Side-chain swaps in a minibinder against competence protein ComFB

The starting design was a minibinder of 69 residues, with two helices laid against a mostly helical face of the bacterial competence protein ComFB.

Target sequence: MELYNYMEEVVYRYVDEVLKKFDNEVCKCEKCRLDIIALALNNLPPRYTVTEKGKLFTKVKEMESQYGVDIIREITKAIEVVSKKPRHDC

Starting design: NVRAMIIMVEAFQEIHGMNANDIIAQARRMAEEEGDEEARRLLNRALRIRRNHVRRSTRMLRRLRRLLQ

Computed backbone of the complex, before any changes:
């Protein structure tokens, strides 16, 4: 039994799909990817759960009450921010 | 712009579909293998949500594509 934030799972899964939609010169290295994920997570509400049934309930509730458009929007904003201020040479 | 909105809605539709399928599989496993009545209710709820999402996103795409014509 451990504390789990479902939003981390969702953002990790979504970021790669959103990055595919950028045709331009966006760095996709692991450091930039993690910076994007961190920035997006800091701007999204967390979804903490403890049990497997709690995870399932949270997943179903997220499907019902919140469209992934908001999550995709925050990831897109984070990509734009990180792309303007890379923290390393790529 | 309308083309960018279509791309984002299509990406969202794909991601939501993958998530819904994973959630439904998990809920079905718990309902059937463990006999968990709460998991069965969640399964039925997830199936309704998936149907509604497909319907809404398809309608939105149809409307957006019409604006391009």
């Amino acid at each position: 039994m451990e504390l789990y934030n479902y939003m981390e799972e969702v953002v990790y899964r979504y970021v790669d799909e959103v990055l595919k939609k950028f045709d331009n010169e966006v760095c996709k290295c692991e450091k930039c990817r993690l910076d994007i994920i961190a920035l997006a997570l800091n701007n999204l509400p967390p979804r903490y759960t403890v049990t497997e049934k709690g995870k399932l309930f949270t997943k179903v509730k997220e499907m019902e009450s919140q469209y992934g458009v908001d999550i995709i929007r925050e990831i897109t904003k984070a990509i734009e921010v990180v792309s303007k201020k890379p923290r390393h040479d790529c | 712009n309308v083309r960018a909105m279509i791309i984002m809605v299509e990406a969202f539709q794909e991601i939501h579909g993958m998530n819904a399928n994973d959630i439904i599989a998990q809920a079905r496993r718990m309902a059937e293998e463990e006999g968990d009545e709460e998991a069965r209710r969640l399964l039925n709820r997830a199936l309704r949500i998936r149907r509604n999402h497909v319907r809404r996103s398809t309608r939105m795409l149809r409307r957006l594509r019409r604006l391009l014509q």

The binder's first helix ran from the target's K21 and I72, past Y14 and M63, to L56 and K53. Its second helix returned across the target's F57, V60 and E64. All structures and effects here were computed, and none was measured. Each candidate was made from the working design, meaning the best one so far.

1. When Q26L and R56E were modeled, the complex was about as stable as before. Leucine gave up a hydrogen bond to target K59, but stayed against L56 and reached E52, perhaps an even trade. Binder position 56 had no steady contact either way. Neither swap was kept.

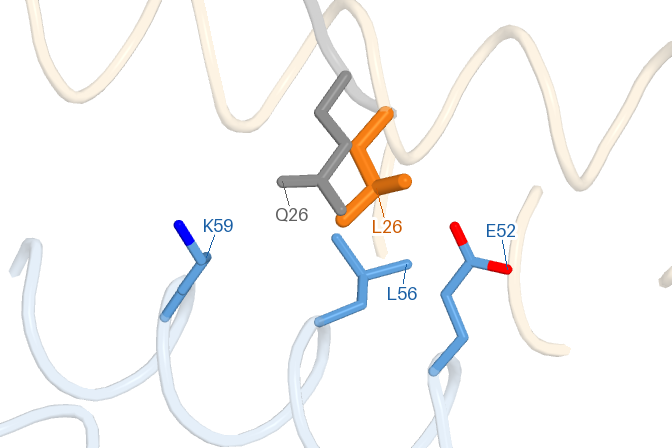
Q26L beside target E52, L56 and K59, with the old side chain gray, the new one orange and target residues blue. Dashes in these pictures mark polar contacts in a single prediction; the text follows the consensus of the predictions, so the two can differ.

2. The I23A and Q26E candidate was predicted to bind neither more strongly nor more weakly. Alanine still touched target K59 but lost M63. Glutamate formed a salt bridge with target K59 while sitting near E52, so attraction and repulsion may have canceled. The working design stood.

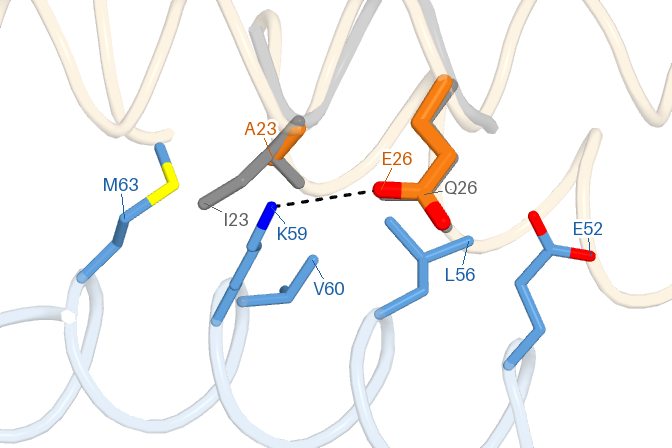
I23A and Q26E with target E52, K59 and M63.

3. For E38G with L42I, the prediction was a loss in affinity, and the pair was dropped. Binder E38 had formed a salt bridge with target K53, and binder L42 had rested on target L56, F57 and V60. The candidate could not be placed reliably, so its contacts were unknown. Glycine and beta-branched isoleucine both suit helices less well than the residues they replaced, which may have mattered.

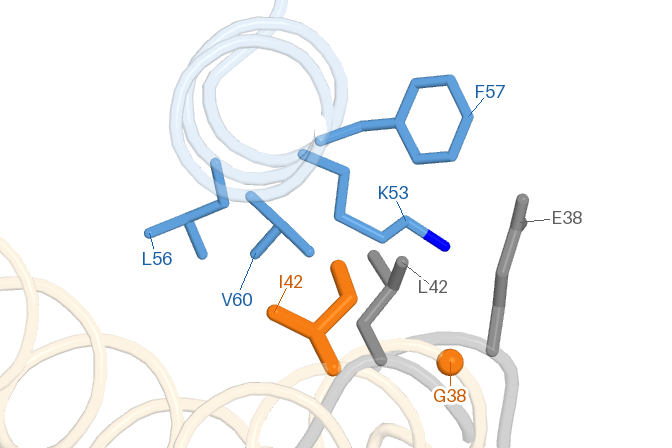
E38G and L42I with target K53, L56, F57 and V60.

4. The thing to know about I15K with L42V is that it weakened the predicted interaction. Binder I15 had lain against target Y14 and E17, and no trustworthy arrangement emerged for the candidate. A charge at that packing site or another beta-branched residue at binder position 42 could have been responsible. Both swaps were left behind.

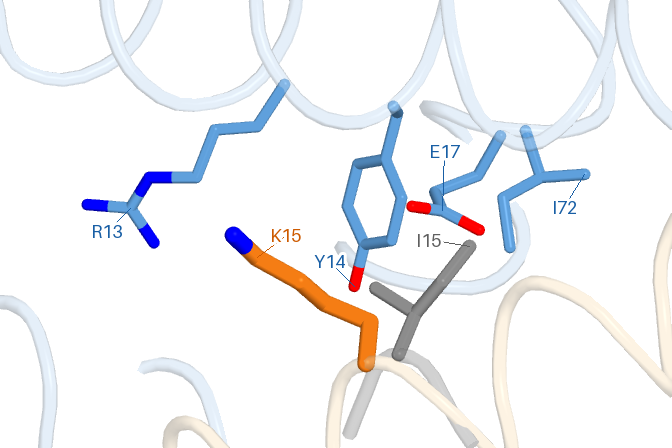
I15K with target R13, Y14 and E17.

5. Modeling H16R with A46Q left the complex's stability essentially unaffected. Arginine stayed on target M63 and added a hydrogen bond to its backbone, while glutamine settled against V60. Contacts formed elsewhere too, but losses at binder A27, R45 and I49 may have offset them. The pair was not adopted.

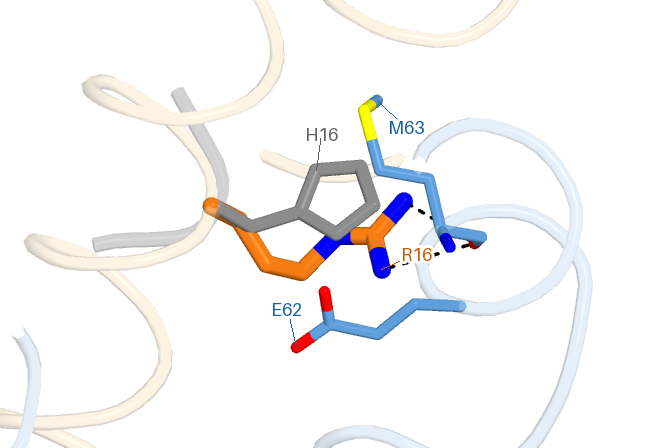
H16R with target E62 and M63.

6. Built from the same working design, the N19Y and A46K candidate was the weaker predicted binder and was set aside. Binder N19 had hydrogen-bonded to target R13 and Y14, while binder A46 had only grazed target V60 and M63. Either larger side chain might have crowded the interface, but the structure was too uncertain to tell.

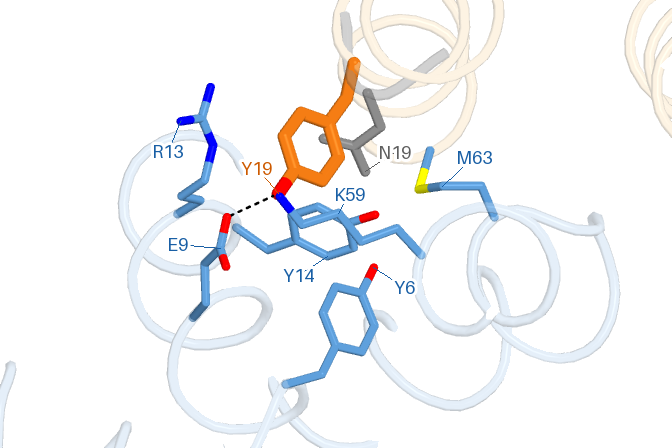
N19Y with target R13, Y14 and their neighbors.

7. F12D with V15 replacing I15, that is I15V, brought a large gain in predicted affinity and became the working design. Phenylalanine had leaned on target G68, V69 and I72, whereas aspartate touched Y14 and hydrogen-bonded to it. Valine kept contact with target Y14 and E17 and added R13. Smaller side chains may have let the helix seat better, though neither swap was tested alone.

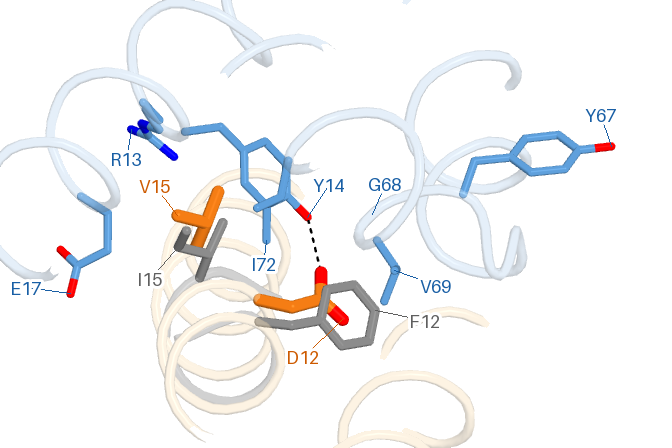
F12D and I15V with target R13, Y14, E17, G68, V69 and I72.

8. The point about A11I is that it strengthened the predicted interaction. Alanine had scarcely reached the target, but isoleucine nestled among target Y14, E17, V18, K21, F22 and I72. Filling this largely hydrophobic pocket probably explained the gain. This swap came alone, so it earned the credit, and it was carried forward.

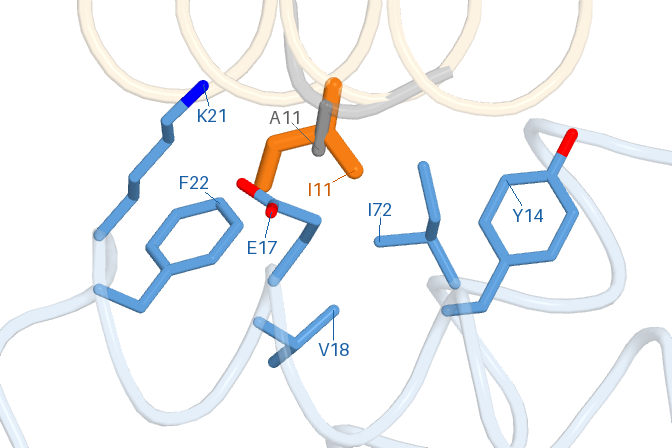
A11I with target Y14, E17, V18, K21, F22 and I72.

9. When E14K and N19L were modeled, the complex was stabilized, and both were kept. Lysine turned a like-charge encounter with target E17 into a salt bridge, although it gave up the bridge to K21 and sat near positive K20 and K21. Leucine exchanged a hydrogen bond to target R13 for hydrophobic contact with V10. Either trade could have helped.

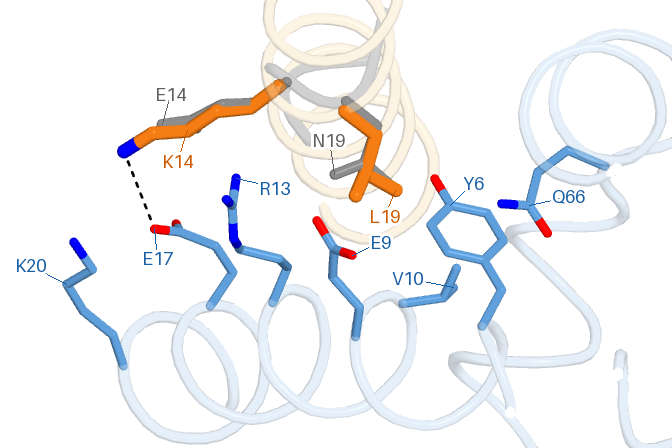
E14K and N19L with target V10, R13, E17 and K20.

10. The D36L candidate came out neither stronger nor weaker in predicted binding, and was not retained. The binder's loop lost its salt bridge to target K53, and leucine found no lasting partner. Binder E38 also paired with that lysine, which may have made the loop's bridge dispensable.

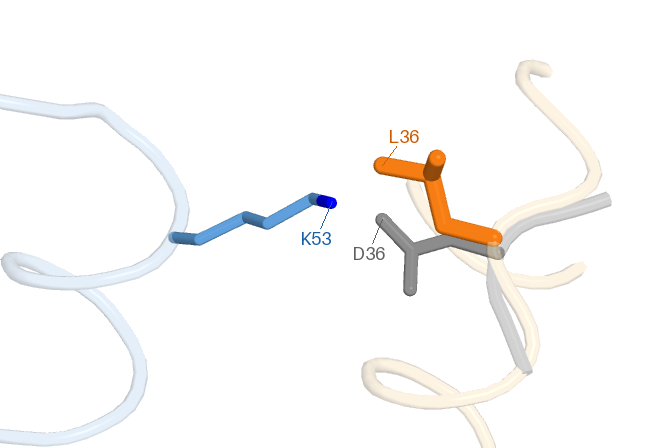
D36L with target K53.

11. For A4E with I23A, the computed result was a gain in affinity, and both joined the working design. Glutamate lay against target F22, which alanine had only brushed. Binder position 23 again lost target M63, while binder H16 regained it. I23A had brought no gain in candidate 2, hinting at a role for A4E, but the accompanying swap and background differed.

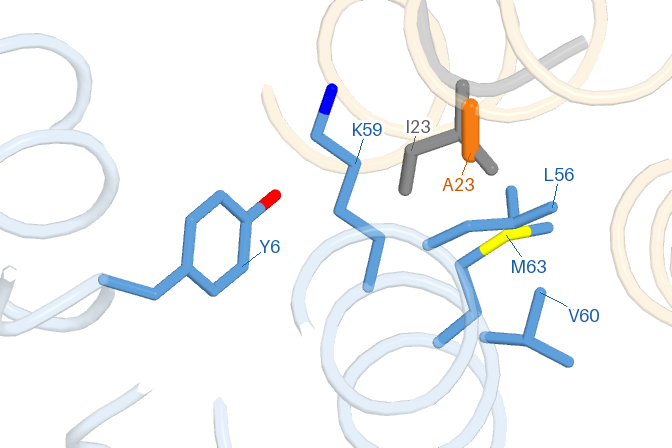
I23A with target K59, M63 and nearby residues.

12. As for L42E with R56A, it left the predicted interaction much as it was, and was not kept. Glutamate touched target L56, F57 and V60 as leucine had, presumably through its carbon stem. Binder position 56 lost only a glancing contact with target Q66. This tolerance suggested that any trouble from isoleucine or valine at binder position 42 involved shape more than hydrophobicity.

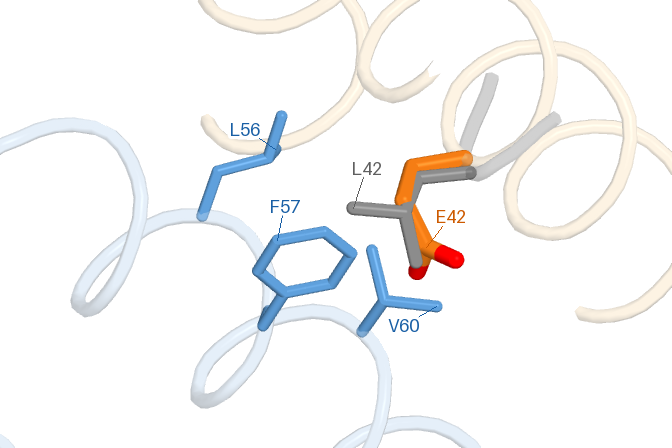
L42E with target L56, F57 and V60.

13. With D12N and R59I modeled, the complex was about equally stable, so the working design stayed. Asparagine preserved the hydrogen bond to target Y14 and the contact with G68, suggesting that a negative charge was unnecessary. Binder position 59 had no consistent partner before or after.

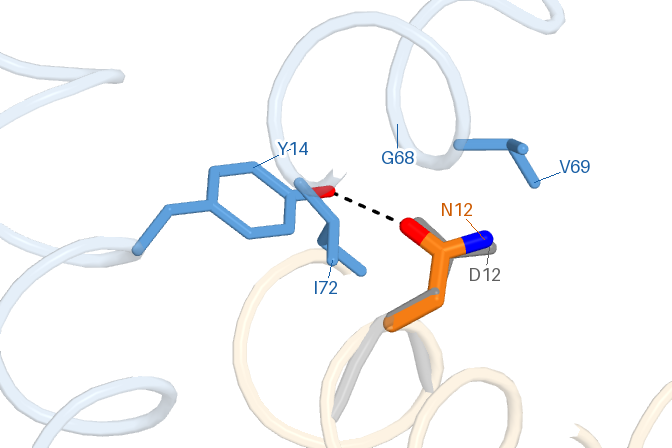
D12N with target Y14 and G68.

14. The E4L and R45L candidate roughly matched the working design in predicted strength and did not replace it. The leucines maintained contact with target F22 and V60, respectively. The salt bridge to target E64 disappeared, so it seemed either to matter little or to be compensated.

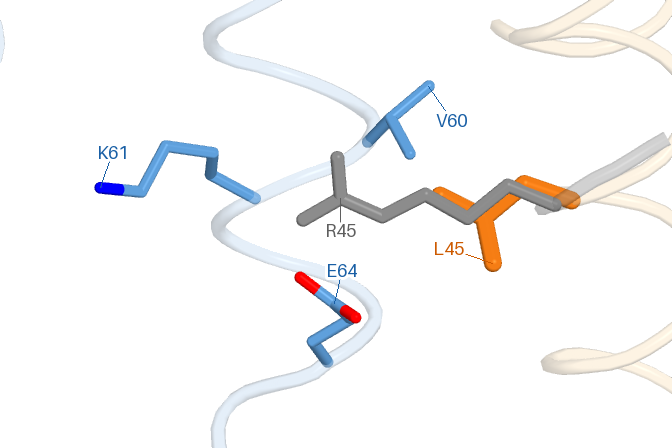
R45L with target V60, K61 and E64.

15. E4R with D12E gave no clear change in computed affinity, and neither was adopted. Arginine rested on target F22 despite the reversed charge. Glutamate kept target G68 but lacked the hydrogen bond to Y14. That bond therefore seemed unlikely to explain the large gain of candidate 7 by itself.

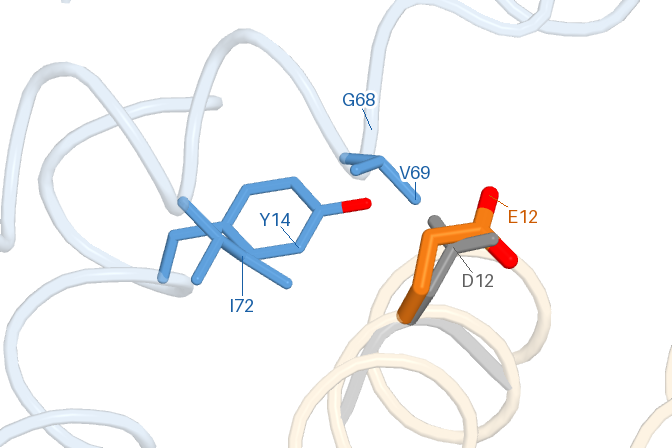
D12E with target Y14, G68, V69 and I72.

16. The thing to know about A23D with R50L is that it greatly weakened the predicted interaction, and it was discarded. Aspartate stayed on target K59 and also met M63, while binder Q26 lost its hydrogen bonds to target E52 and K59. Binder position 50 only skimmed target M63 in either form. Partly burying a charge at binder position 23 was a plausible cause, though it was not isolated.

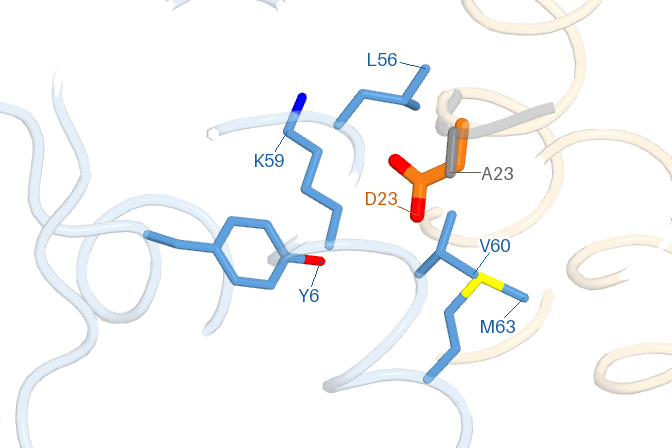
A23D with target L56, K59, V60 and M63.

17. When M8A and Q26L were modeled, stability hardly moved, and the pair was not kept. Alanine held on to target I72 but lost F22. Leucine stayed on target L56 and replaced hydrogen bonds to E52 and K59 with packing, apparently another even exchange.

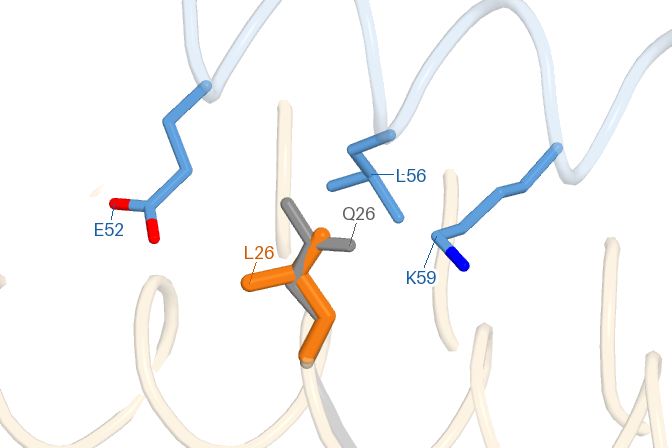
Q26L with target E52, L56 and K59.

The best design overall was candidate 11, carrying A4E, A11I, F12D, E14K, I15V, N19L and I23A. Its interface was modeled with confidence, and its predicted binding was far better than the start's.

Final design: NVREMIIMVEIDQKVHGMLANDAIAQARRMAEEEGDEEARRLLNRALRIRRNHVRRSTRMLRRLRRLLQ

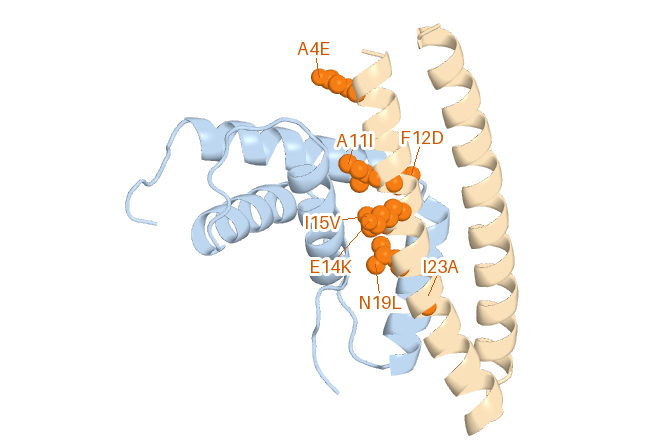
The final complex, with the target pale blue, the binder pale orange and side chains that differ from the start as orange spheres.

Against ComFB, the predictions favored a close fit along the binder's first helix. The clearest preference was for isoleucine at position 11, filling the pocket around target V18, F22 and I72. The largest gain paired a smaller polar residue at binder position 12, where aspartate, asparagine and glutamate all served, with valine at 15. Lysine at 14 facing target E17 was favored together with leucine at 19 on target V10. So was alanine at 23 together with a side chain at 4 long enough to reach target F22, seemingly whatever its charge. On the second helix, leucine or glutamate at 42 covered target L56, F57 and V60, while the salt bridges from binder positions 36 and 45 appeared optional.

The warnings all came from paired swaps, so individual blame remained uncertain. The predictions went most strongly against aspartate at binder position 23 with leucine at 50. They also disfavored tyrosine at 19 with lysine at 46, and a beta-branched residue at 42 alongside glycine at 38 or lysine at 15.